Engineer: A lone phenylalanine sits on the last strand of our target, the bacterial thiamine biosynthesis protein ThiS.

The target sequence is: MHITLNDHLQLLTAETTVSTLLQQQQLPTEGLAVAINNTVLAKRLWPEYQLQPDDNVQLFQIVTGG

The starting minibinder, 79 residues long, is: DNLEPDSPESFRIFARRLRRLIRENPDSKTFTFPVAGYTVTVDSLGSASTARNFLDDILGKAKTMRGALNIFKELIELQ

Modelled complex:
């Protein structure tokens, strides 16, 4: 199955969750946001969301200070 | 910054400033800007176009600076 990860094609197995994808990319999760098809995916949902063919995955590091 | 968080006119000014920042920095993956009393930094881990598209999408969904901040706060709560 192919998805787009930050504008680059990524080949995944059929049962890859967002959590598994992030582990495979060795990405730190602190301050990380994930959008699937322009919709933010809550961190609590990362272990259960199974990526679908042609999903557009965008990763962002977001920091706020007030 | 004296822009009002609930004013549609303030949002138009904010959006114009942010779009100008993006346009003037086409290769940047990172943008820092004030919104409704907060300073937000968005760092795309992909391409510069990904950061630009993400920010344009948020600006299209919001009607006020408070609305835009709420979108960013939802992103923070996902940590």
């Amino acid at each position: 199955m192919h998805i787009t990860l930050n504008d680059h094609l990524q080949l995944l197995t059929a049962e890859t969750t967002v959590s598994t994808l992030l582990q495979q990319q060795q990405l730190p999760t602190e301050g990380l946001a994930v959008a699937i098809n322009n919709t933010v995916l809550a961190k609590r949902l990362w272990p259960e969301y199974q990526l679908q063919p042609d999903d557009n995955v965008q990763l962002f590091q977001i920091v706020t200070g007030g | 910054d004296n822009l009002e968080p609930d004013s549609p006119e303030s949002f138009r000014i904010f959006a114009r400033r942010l779009r100008r920042l993006i346009r003037e920095n086409p290769d940047s993956k990172t943008f820092t800007f004030p919104v409704a009393g907060y300073t937000v930094t968005v760092d795309s881990l992909g391409s510069a176009s990904t950061a630009r598209n993400f920010l344009d999408d948020i600006l299209g969904k919001a009607k006020t600076m408070r609305g835009a901040l709420n979108i960013f706060k939802e992103l923070i709560e996902l940590q």

How do they meet?

Analyst: That phenylalanine, target F60, lies against the binder's second helix. Binder T39, T41, D43 and L45 pair backbone to backbone with target G65, V63, Q61 and L59. All structures and binding effects here are model predictions, not experimental findings.

Engineer: Binder T50, in the second helix, hydrogen-bonds to target D7 and touches Q58 and F60. Is binding lower or higher after T50->A?

Analyst: Much higher, as predicted, so the mutation stays. Alanine gives up D7 but keeps the other two contacts. Binder S44 now reaches target F60, binder F54 reaches target A33, and binder D57 bonds to the target's V40 backbone. A smaller residue probably lets the helix settle closer.

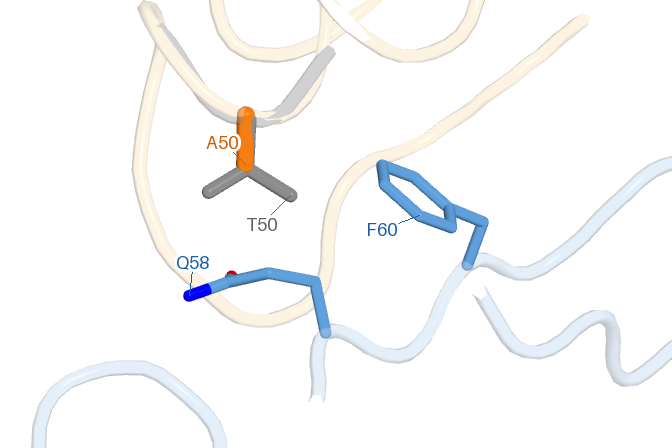
T50->A beside target Q58 and F60, with the old binder laid onto the new pose, the old side chain gray, the new one orange and target residues blue. The close-ups each come from a single predicted structure, whose polar contacts are dashed; only those that persist from model to model count as bonds in the text.

Engineer: Binder I76, in the third helix, touches target G31 and I62, and its backbone bonds to K43. Is complex formation favoured or disfavoured by I76->V?

Analyst: Neither, in the predictions, so I76 remains. Valine loses the bond but keeps both packing contacts, which may be enough.

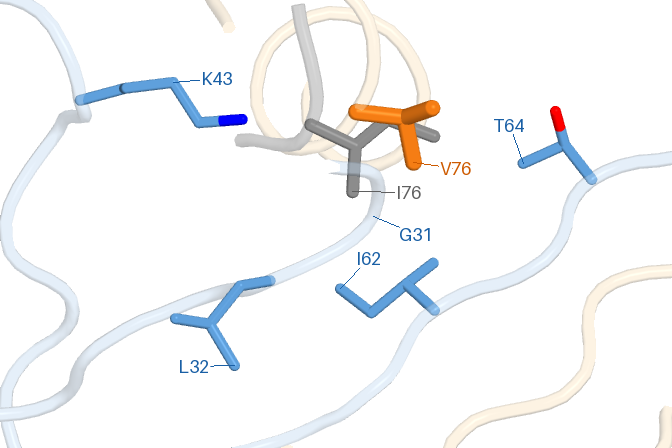
I76->V near target G31, K43 and I62.

Engineer: Binder F54, in the second helix, rests against target A33, V40, F60 and I62. Would you tag F54->H better, worse or a tie?

Analyst: Predicted worse, so F54 stays. Histidine retains only F60, and binder D57 loses its bond to target V40. A smaller, polar ring probably covers this hydrophobic patch poorly.

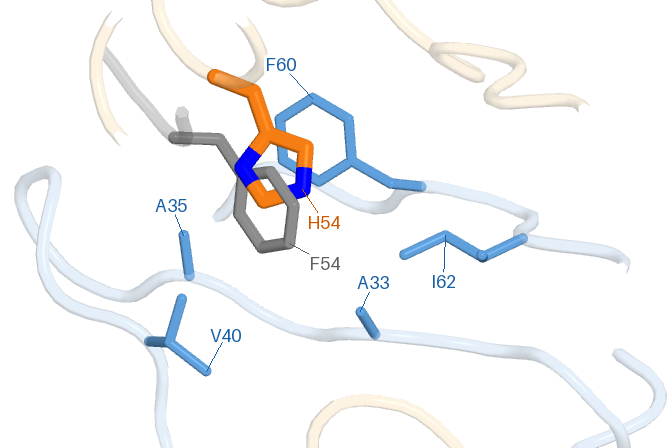
F54->H among target A33, V40, F60 and I62.

Engineer: Binder L75, in the third helix, contacts target A33, V40 and I62. Is binding lower or higher after L75->A?

Analyst: Predicted binding is much higher, making this the best design so far. Alanine only grazes the target, and binder F72 leaves target I62. However, binder E74 gains a backbone bond with target K43, and binder I76 reaches target A33. Removing bulk seems to let the neighbours fit better.

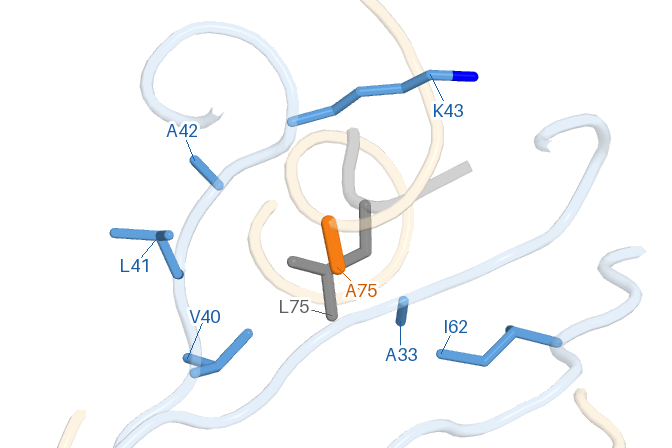
L75->A near target A33, V40, K43 and I62.

Engineer: Binder D43, in the second strand, pairs with target Q61. Does D43->R favour or disfavour the complex?

Analyst: Neither; modelled formation is about the same, and D43 stays. Arginine keeps the pairing, which uses only backbone atoms and so plausibly tolerates the reversed charge.

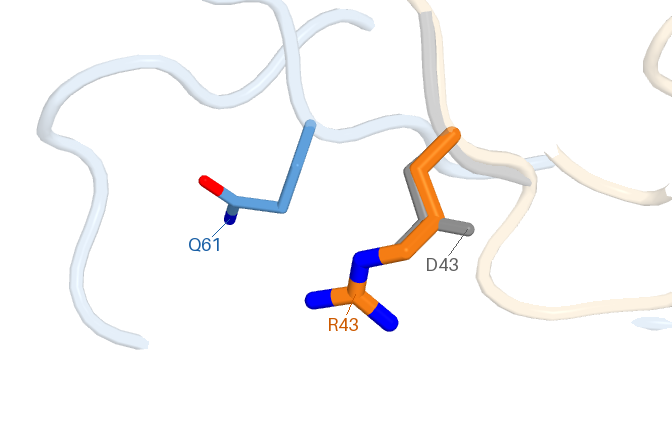
D43->R beside target Q61.

Engineer: One variant combines S44->N and F54->H. Binder S44, in the second strand, touches target F60, while F54 covers the hydrophobic patch. Better, worse or a tie?

Analyst: Far worse by prediction, and neither is kept. No reliable bound arrangement emerges, so contacts cannot explain it. Histidine was already unfavourable in an earlier design, but asparagine's share is unknown.

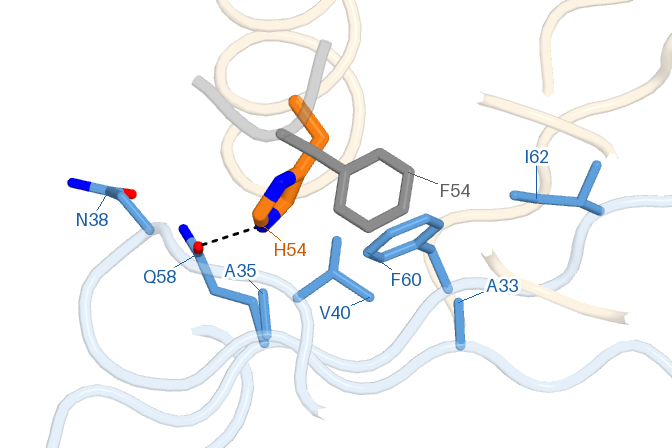
F54->H, one of the two mutations, near target A33, V40, F60 and I62.

Engineer: Binder K61, in the second helix, leans on target V40. Is binding lower or higher with K61->L?

Analyst: Much lower in the model, so K61 stays. Leucine makes no lasting target contact, and the bonds from binder D57 and E74 disappear. Lysine's long, flexible chain may reach where branched leucine cannot.

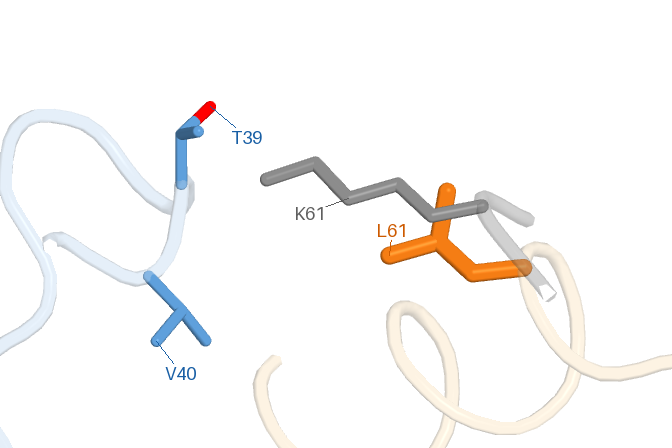
K61->L near target T39 and V40.

Engineer: Binder L45, in a loop, pairs with target L59 and nestles against L59 and F60. Is the complex favoured or disfavoured by L45->F?

Analyst: Strongly disfavoured, as computed, so L45 remains. The binder cannot be placed with confidence. The ring may be too bulky, but there are no contacts to confirm that.

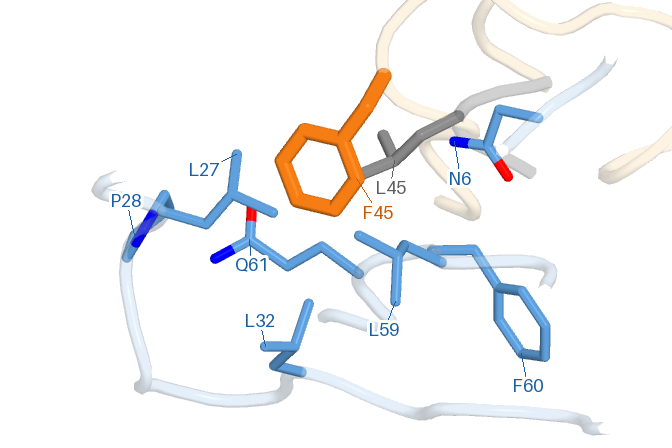
L45->F near target L32, L59, F60 and Q61.

Engineer: Binder D43 pairs with target Q61. Binder D57, in the second helix, touches target N38 and T39 and bonds to the V40 backbone. How would you tag D43->G with D57->K?

Analyst: Predicted far worse, so both are dropped. Glycine keeps the pairing, lysine bonds to the target's N38 backbone instead, and binder E74 and L78 lose target K43. Glycine could loosen the strand, or lysine could be too long; this variant cannot separate them.

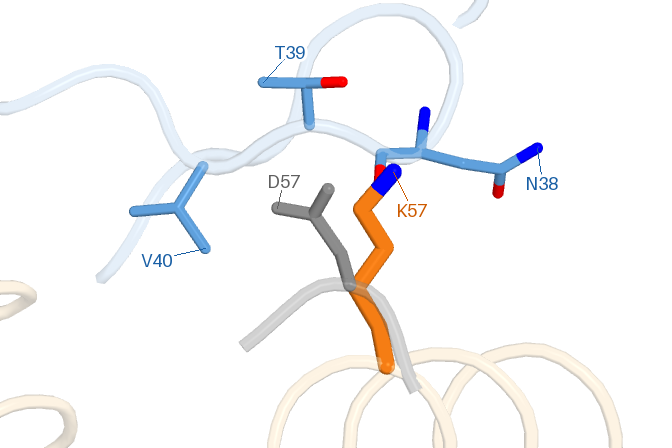
D57->K beside target N38, T39 and V40.

Engineer: Back to binder K61, against target V40. Does K61->D lower or raise binding?

Analyst: It sharply lowers predicted binding and is set aside. Aspartate has no stable target contact, binder S44 and A50 leave target F60, and binder D57 loses its bond. As with leucine, lost reach or positive charge may be responsible.

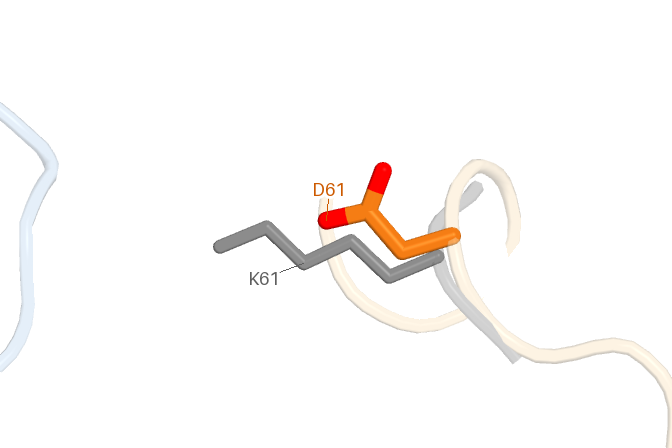
K61->D, with the old binder laid onto the new pose and no target residue close enough to draw.

Engineer: Binder L45 touches target L59 and F60, and binder D57 contacts target N38, T39 and V40. Do L45->K and D57->A together favour or disfavour the complex?

Analyst: The model strongly disfavours it, and neither carries forward. Lysine keeps target L59 but trades F60 for L32, while alanine merely brushes target N38. Lost hydrophobic packing, the lost hydrogen bond, or both could account for it.

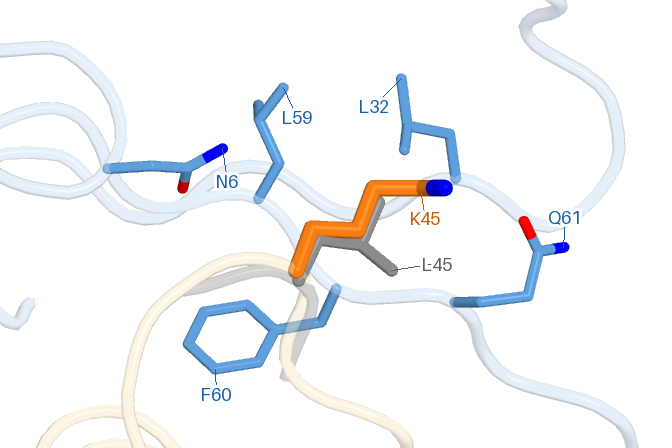
L45->K near target L32, L59 and F60.

Engineer: Binder F54 still covers target A33, V40, F60 and I62. Is F54->Q better, worse or a tie?

Analyst: Far worse, as modelled, so F54 stays. Glutamine holds only F60, binder A50 slips off that ring, and binder D57 loses its bond. Together with histidine, this suggests the patch needs a large nonpolar partner.

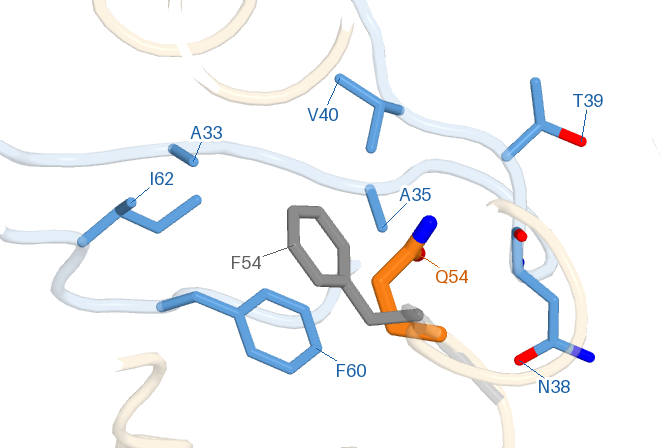
F54->Q among target A33, V40, F60 and I62.

Engineer: Binder Y38, in the second strand, lies against target G65 and G66. Binder E77, in a loop, skims target K43. Is binding lower or higher after Y38->E with E77->G?

Analyst: Higher by prediction, and both join the best design so far. Glutamate bonds to the target's G65 backbone, while glycine still skims K43. Binder V40, V42 and I76 gain target T64, F60 and L32 respectively, though binder L78 loses target K43. The new bond may secure the strand, or glycine may relax the loop; neither earns the credit alone.

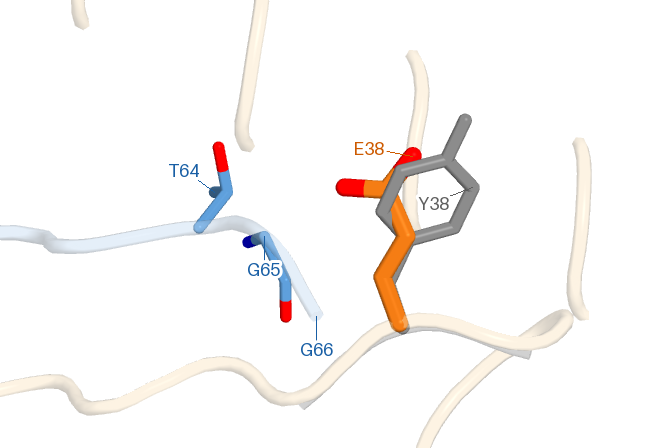
Y38->E beside target T64, G65 and G66.

Engineer: Binder S28, in a loop, has no persistent target contact. Is formation favoured or disfavoured by S28->K?

Analyst: Neither, as computed, so S28 remains. Lysine also fails to engage the target, probably because the position lies outside the interface.

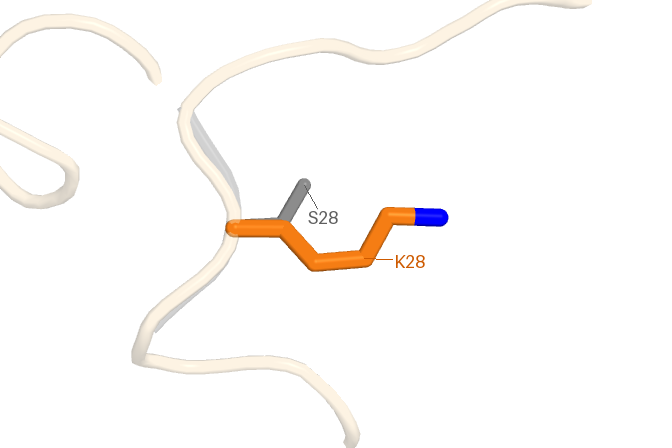
S28->K, with no target residue near enough to draw.

Engineer: Binder D43 pairs with target Q61, and binder D57 meets target N38, T39 and V40. Which tag fits D43->R with D57->N?

Analyst: A predicted tie, so neither is adopted. Arginine keeps the pairing and also rests on Q61. Asparagine bonds to the target's N38 backbone, and binder F54 shifts from target A33 to A35. A short polar residue apparently serves at 57 even without the V40 bond.

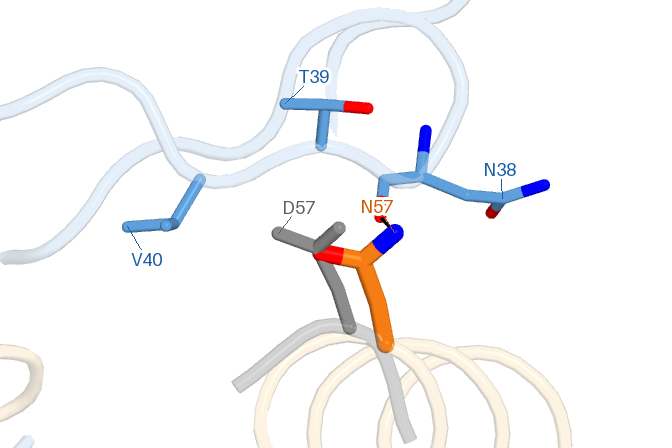
D57->N beside target N38, T39 and V40.

Engineer: With binder D57 making those same three contacts, is binding lower or higher after D57->L?

Analyst: Much lower in the predictions, so D57 stays. Leucine touches only target N38, binder S44 leaves target F60, and binder L45 loses its pairing with target L59. Leucine's side chain cannot hydrogen-bond, which likely sets it apart from aspartate and asparagine.

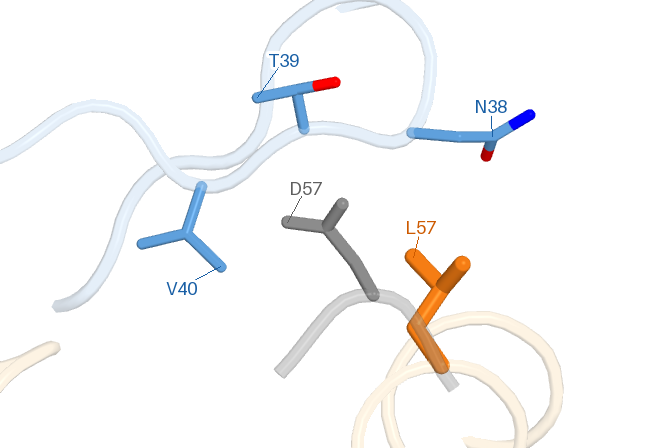
D57->L beside target N38, T39 and V40.

Engineer: Which design is best overall?

Analyst: The one carrying T50->A, L75->A, Y38->E and E77->G, predicted to bind far better than the start.

Its sequence is: DNLEPDSPESFRIFARRLRRLIRENPDSKTFTFPVAGETVTVDSLGSASAARNFLDDILGKAKTMRGALNIFKEAIGLQ

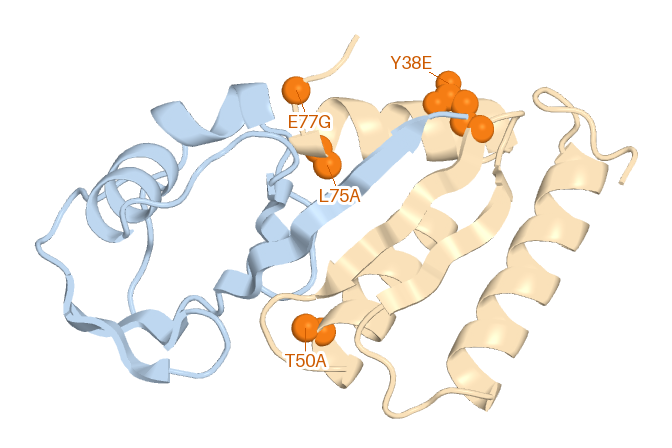
The whole final complex, with the target pale blue, the binder pale orange and side chains that differ from the start as orange spheres.

Engineer: What does this target want from a binder?

Analyst: The predictions favour a strand paired along target L59 to G65, with binder L45 at its end and binder F54 covering target A33, V40, F60 and I62. On the binder, they prefer small alanines at 50 and 75, a short hydrogen-bonding residue at 57, lysine at 61, and isoleucine or valine at 76. Binder E38 and G77 are supported only as a pair, while 28 and 43 tolerate a positive charge. Avoid polar replacements at binder 54, phenylalanine at 45, leucine at 57, and leucine or aspartate at 61, all of which are expected to weaken binding.